Biochemist: Which surface of the target, acetyltransferase yjbC from Capnocytophaga canimorsus, does this 76-residue minibinder cover?

The target sequence is: MALDTLHFILTFAPITLSKTTEMTLQWQNILDTEDLYFSQIWQIYQEAFPVTEKRNLQQQKRILKNQNYNLSAIFSSGAIAGLIGWWDFPSLRFIEHIAIAQKFRGGGLGSQFLNEFIEQNNKPILLEVEKPEDEISVRRIEFYKRLGFHLNIVDYLQPPYQKEQEPLPLFVMTYPKASSQQQIDVFVENHHQEIYFD

The starting binder is: SPRIILPLIVYVEDKETGKWYRFHVYEYDDGALVIVDVKEVSDEVAERAAARDKMSAEDYPLARALKRLIRDYLRQ

Predicted structure:
């Protein structure tokens, strides 16, 4: 009749051993910079995004303390294959950063993970994209369109991560429905302070 | 050689000491579970883990074995 004195929290993402997915992607939430996986995730982050579109380490340490912010390691067959930095707000999910490590590209992991991410719940998703002014930005928009995202031609500025930088004009893609300028302005009003002005 | 098929992160409160730990465990393709890292974490990190509790023990087939492995580690 002795009581168990250990309390367990299992925080890893759903493990799909289902009949429909034999080699499932898995993700694990990384909650601080001392996590075993943080250094590998941080290396992918630094290599994948330009300096003007990402946090420095101190900023990343601070944002990891936010209850709405998630940094997830994406695993393929037990190895880190990528990352997603995203926000789980009550009425929507915002994808801030997503990257597949270079050696894992070309196998469809990005679309597979995003499909699984979409299916986690029925909350709509918002992400930012560069305006379609070159081949890379056009292909990126087409990638999200194939997954069911809608491109919204709106006036939108991403606040700079560093004070001395300029705001970045971008477009916004949304799932499962297109959004108006007014709806995007509401997202800015409700969430930009928390995301970009920590 | 066995291969890692599932990396697991488990947060554990030891109610005898009031301390929280983060365990990293590998599940291998032969069913073995191996602890590969253990760190004491703050109450603040533990609170953020609890807010993200996404899987119950019944959703992970080896949950009982995992809990026993961790218990044996902490109670040695």

Structural biologist: It covers a strand near the target's N terminus, L6 to L10, and extends over an acidic loop, L31 to L36, and the end of a helix and adjoining residues, L64 to N70. The binder's first strand pairs with that target strand, while its other strands and its helices meet the surrounding surface. All structures and binding outcomes here are computed predictions, with nothing measured in an assay. Each design is compared with the parent sequence, meaning the best one so far.

Biochemist: What does R to A at position 22 do?

Structural biologist: Predicted affinity decreases sharply. In the parent sequence, R22 on the binder's second strand forms salt bridges with target D32 and D35. The alanine design has no reliable placement on the target, probably because a methyl group cannot replace that charge pairing.

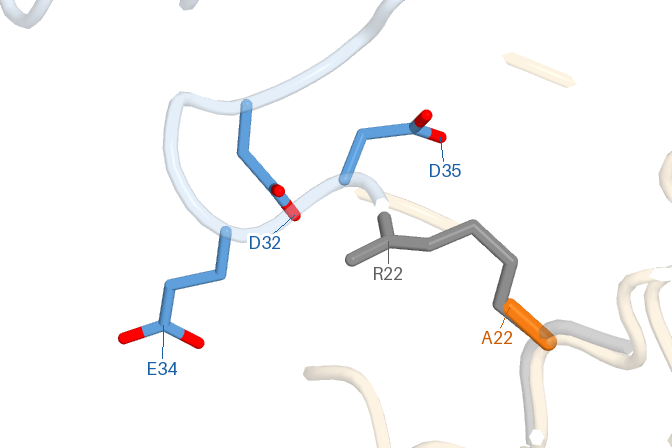
R to A at position 22, overlaid on the parent's pose, with the old side chain gray, the new one orange and target D32, E34 and D35 blue. Dashes in these pictures mark polar contacts in a single prediction; the text counts only contacts that most of the models share.

Biochemist: And Y to D at position 11?

Structural biologist: That design is predicted to bind far worse. Y11, on the first strand, makes a backbone hydrogen bond with target I9 and rests against target T11 and L31. With aspartate, the binding geometry is uncertain. Losing the ring's packing is a likely cause.

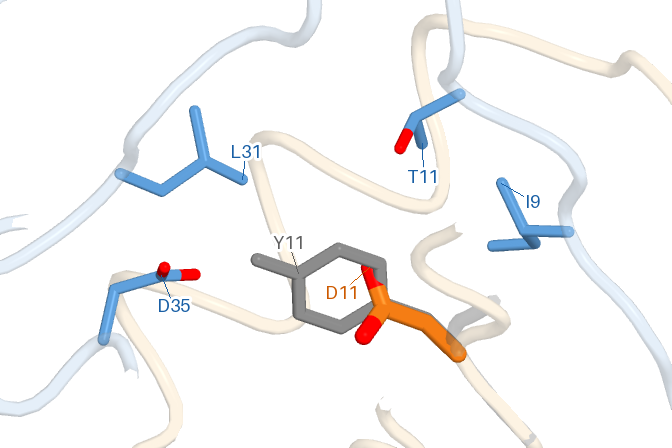
Y to D at position 11, overlaid on the parent's pose, with target I9, T11, L31 and D35.

Biochemist: How about D to S at position 53?

Structural biologist: Computed binding goes up, and this becomes the parent sequence. The aspartate, in a binder loop, lies against target I9. Serine only grazes target I9 and L10, but binder M55 now reaches that L10. A smaller, uncharged residue may let the loop settle against this hydrophobic stretch.

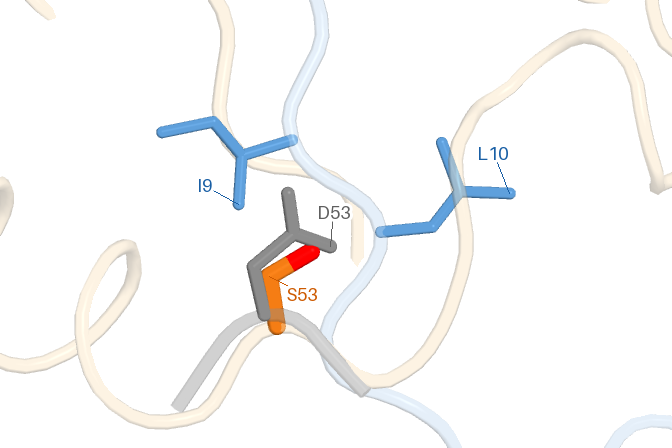
D to S at position 53, with target I9 and L10.

Biochemist: What happens with A to L at position 50?

Structural biologist: Predicted affinity is lower. Alanine, in the first helix, hardly reaches target I9, whereas leucine presses against it. Binder K54 gains contacts with target L10, T11 and F12, while binder R48 loses its packing with target Q67. The added bulk may shift the helix, but the contacts do not clearly explain the decline.

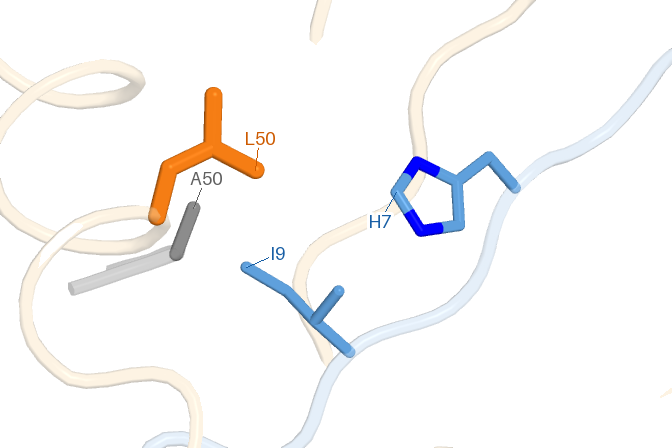
A to L at position 50, with target H7 and I9.

Biochemist: What about R to K at position 48?

Structural biologist: Computed binding goes down steeply. From the first helix, R48 hydrogen bonds to the backbone of target L31 and L64 and leans on target K65 and Q67. The lysine design has no dependable bound arrangement. Since the charge is retained, arginine's reach and branched hydrogen-bonding group appear to matter.

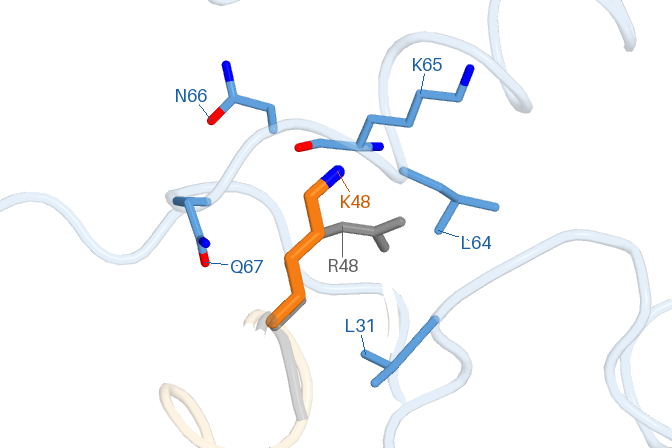
R to K at position 48, overlaid on the parent's pose, with target L31 and L64 through Q67.

Biochemist: And L to R at position 74?

Structural biologist: Predicted affinity is about the same, so leucine stays. Either residue touches target L6 from the second helix, arginine presumably through its hydrocarbon stem. Binder R75 loses its hydrogen bond to target T5 at no evident cost.

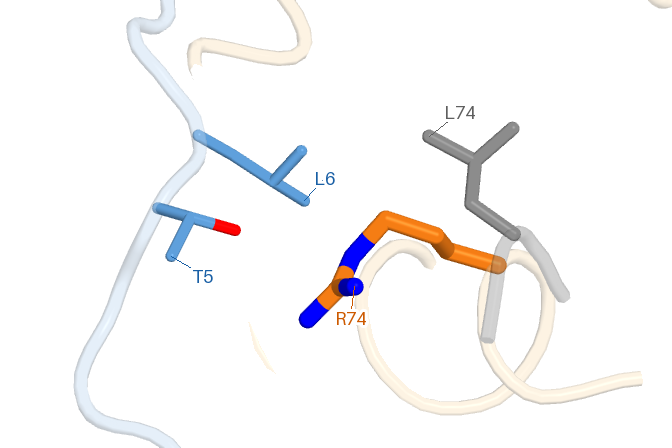
L to R at position 74, with target T5 and L6.

Biochemist: How does I to V at position 9 fare?

Structural biologist: It is predicted to bind better, and V9 joins S53 in the parent sequence. The isoleucine, on the first strand, contacts target Q28 and Y37. Valine keeps Q28, gives up Y37 and gains a backbone hydrogen bond with target T11. Both side chains suit a strand, but the shorter one may let binder and target pair more closely.

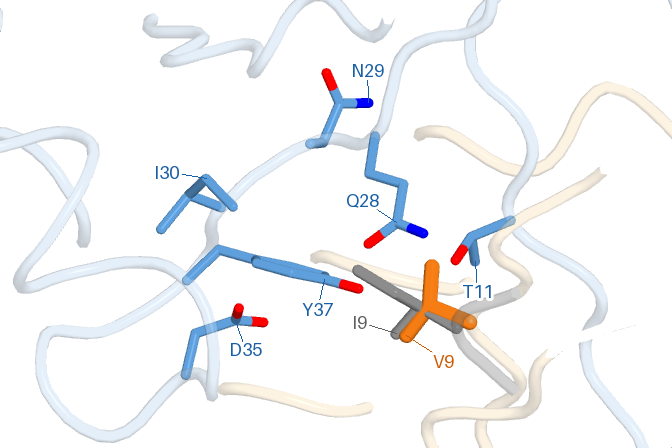
I to V at position 9, with target residues including T11, Q28 and Y37.

Biochemist: What comes of K to T at position 15?

Structural biologist: Computed binding holds steady, and the mutation is not kept. Both loop residues pair their backbone with target T5. Threonine adds a hydrogen bond to the T5 backbone, while binder Y60 loses contact with target F12.

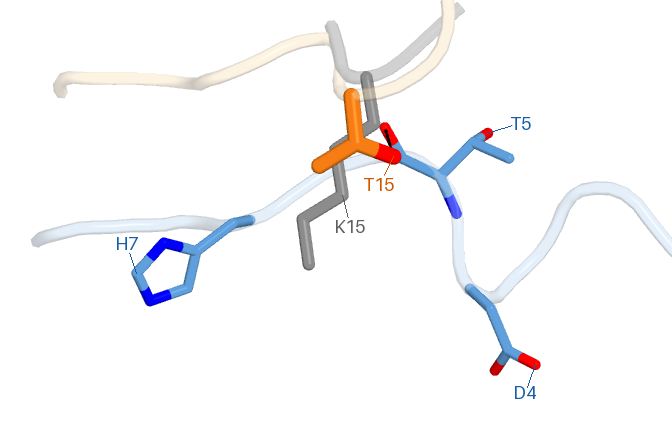
K to T at position 15, with target D4, T5 and H7.

Biochemist: And R to S at position 52?

Structural biologist: Predicted affinity is much lower. R52, in the first helix, lies against target N29 and hydrogen bonds to target N70 and the backbone of N66, Q67 and Y69. Serine merely brushes target F12 and N29, and seems too short to sustain that network. Binder R48 trades target K65 for new contacts with L31 and Y69, and binder R75 meets target L6, without making up the loss.

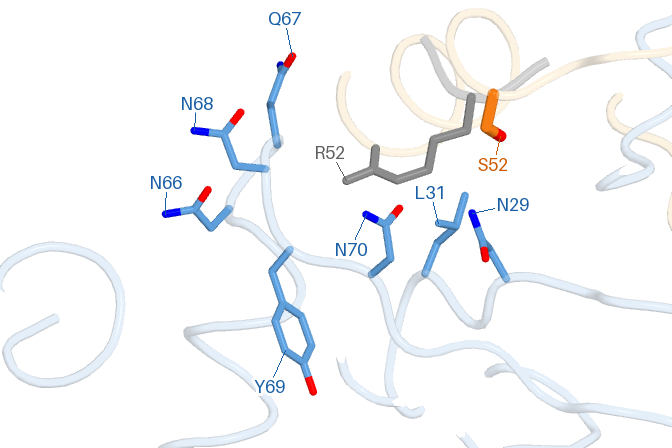
R to S at position 52, with target N29, L31 and N66 through N70.

Biochemist: What about R to L at position 52?

Structural biologist: This design is predicted to bind worse, though the drop is smaller than with serine. Leucine preserves the contact with target N29 but none of arginine's hydrogen bonds, and binder Y60 leaves target F12. Together, these mutations suggest that both packing and hydrogen bonding contribute here.

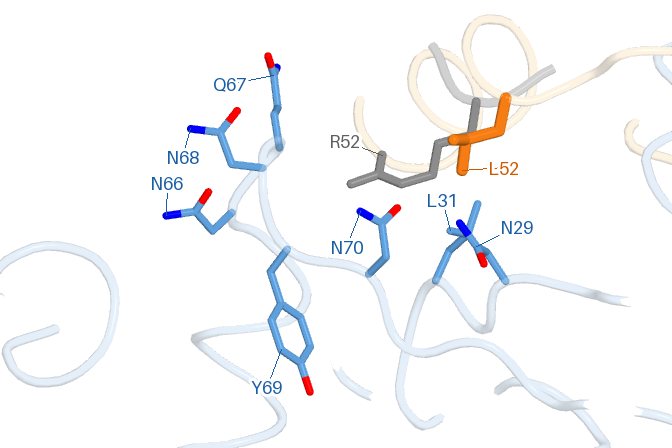
R to L at position 52, with target N29, L31 and N66 through N70.

Biochemist: What does L to Q at position 6 do?

Structural biologist: Predicted affinity is essentially unchanged, so leucine remains. It sits against target Q26 from the first strand, while glutamine only skims target F12, I15 and Q26. That packing seems to contribute little.

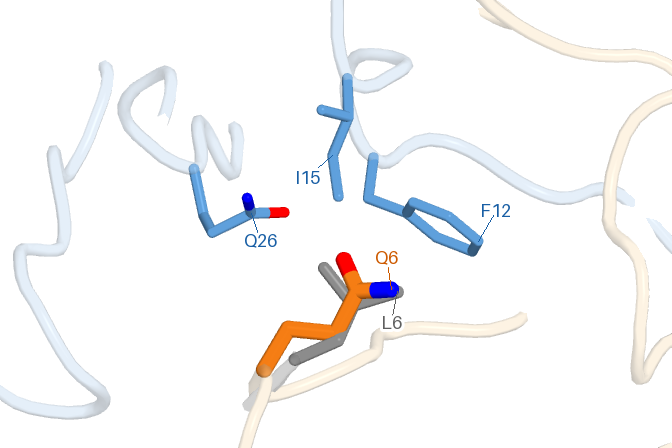
L to Q at position 6, with target F12, I15 and Q26.

Biochemist: And Y to G at position 11?

Structural biologist: Computed binding goes down a long way. Glycine removes the ring that meets target T11 and L31, and no trustworthy complex emerges. Both glycine and aspartate could in principle keep the backbone bond to target I9, so tyrosine's packing and its preference for strands probably make the difference.

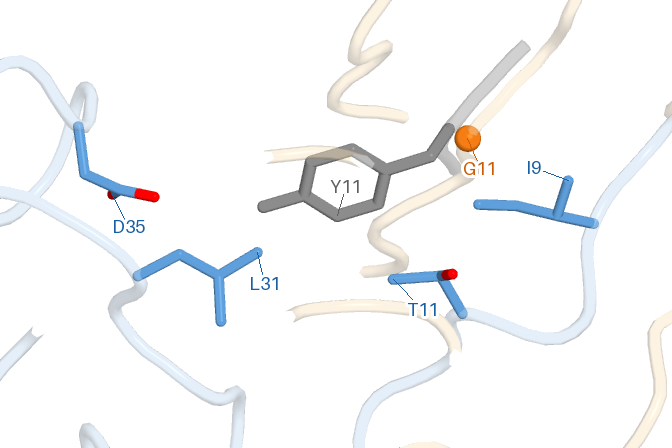
Y to G at position 11, overlaid on the parent's pose, with target I9, T11, L31 and D35.

Biochemist: How about R to M at position 71?

Structural biologist: It is predicted to bind about equally well, and the parent sequence stands. Arginine, in the second helix, contacts target L6. Methionine also reaches target A2 and L3, but contacts with a possibly mobile chain end may be worth little.

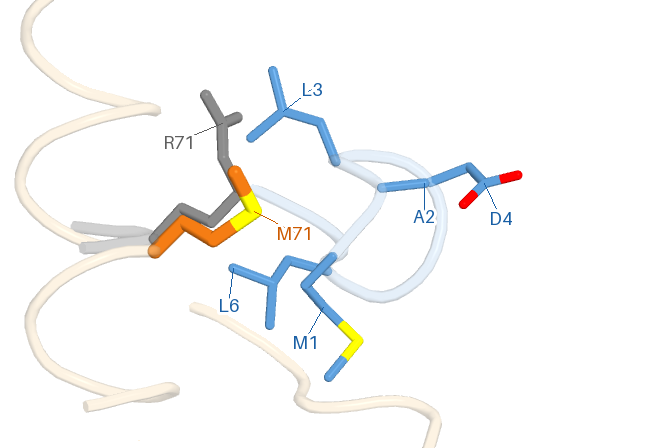
R to M at position 71, with target M1 through D4 and L6.

Biochemist: What happens with D to L at position 14?

Structural biologist: Predicted affinity stays level, so aspartate is retained. Both residues touch target L6 from the end of the first strand, and the more hydrophobic side chain finds no new partner.

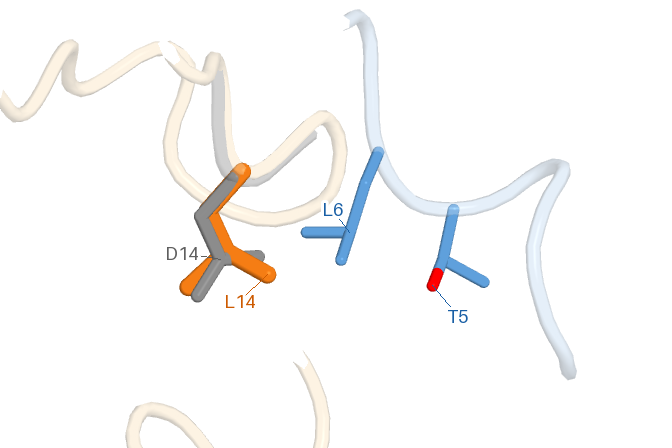
D to L at position 14, with target T5 and L6.

Biochemist: And E to D at position 16?

Structural biologist: Computed binding is much the same, and glutamate stays. It rests against target T5 from a loop. Aspartate keeps that contact and adds a hydrogen bond to T5, which may gain little in competition with water.

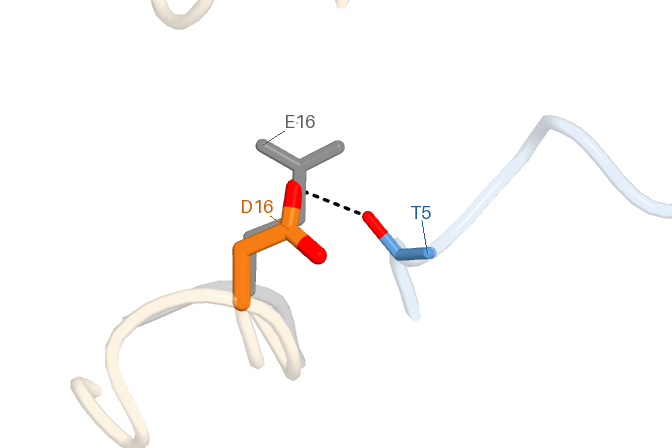
E to D at position 16, with target T5.

Biochemist: What about S to E at position 56?

Structural biologist: There is no real change in predicted affinity, and the mutation is dropped. Neither residue makes a lasting contact with the target from this loop, which fits the result.

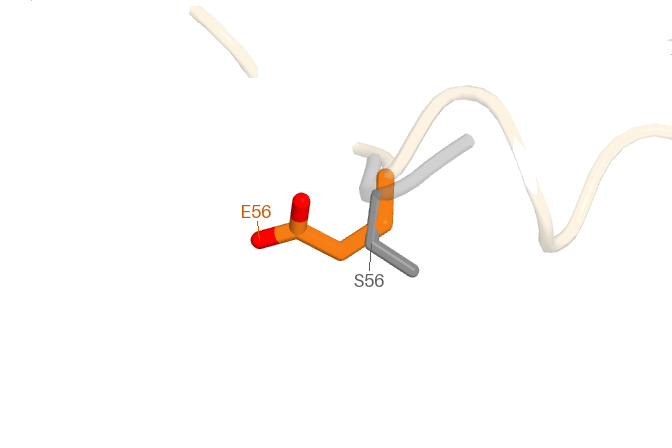
S to E at position 56, with no target residue close enough to draw.

Biochemist: How does R to N at position 75 fare?

Structural biologist: Predicted affinity is similar, leaving the parent sequence as it is. Arginine, at the end of the second helix, hydrogen bonds to target T5, whereas asparagine touches target M1. That bond again looks dispensable.

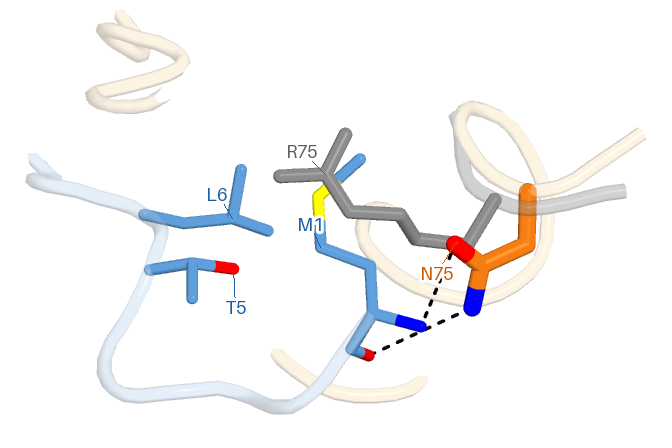
R to N at position 75, with target M1, T5 and L6.

Biochemist: And Y to L at position 26?

Structural biologist: Predicted affinity increases, and the mutation is kept. On the second strand, tyrosine and leucine alike make only glancing contact with target Y37, so the contacts do not explain the gain.

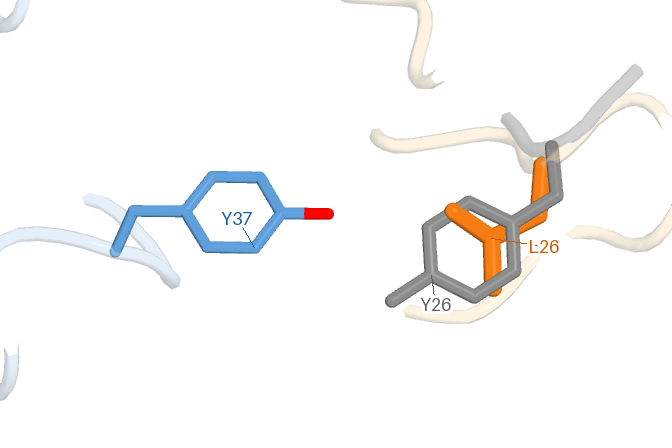
Y to L at position 26, with target Y37.

Biochemist: Which design ranks highest overall?

Structural biologist: The one combining D to S at position 53, I to V at position 9 and Y to L at position 26. It is predicted to bind far better than the start, with a confidently modelled interface.

Its sequence is: SPRIILPLVVYVEDKETGKWYRFHVLEYDDGALVIVDVKEVSDEVAERAAARSKMSAEDYPLARALKRLIRDYLRQ

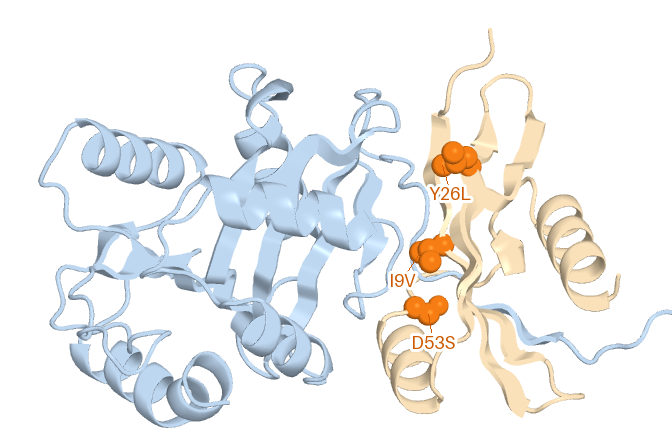
The whole final complex, with the target pale blue, the binder pale orange and the side chains that differ from the start as orange spheres.

Biochemist: So what does this target want from a binder?

Structural biologist: The predictions favor a strand that pairs with target T5, H7 and I9, carrying tyrosine at binder position 11 to cover target T11 and L31. They also favor arginine at position 22, facing target D32 and D35, and at positions 48 and 52, donating hydrogen bonds to the target backbone at L31 and between L64 and Y69. Smaller residues are preferred at some binder sites: valine at 9, serine at 53 and, for unclear reasons, leucine at 26.

The mutations at binder positions 6, 14, 15, 16, 56, 71, 74 and 75 make little predicted difference, even when they add contacts. The predictions argue against leucine's bulk at position 50, removing the ring at 11, or replacing the arginines at 22, 48 and 52, even with lysine in the case of 48.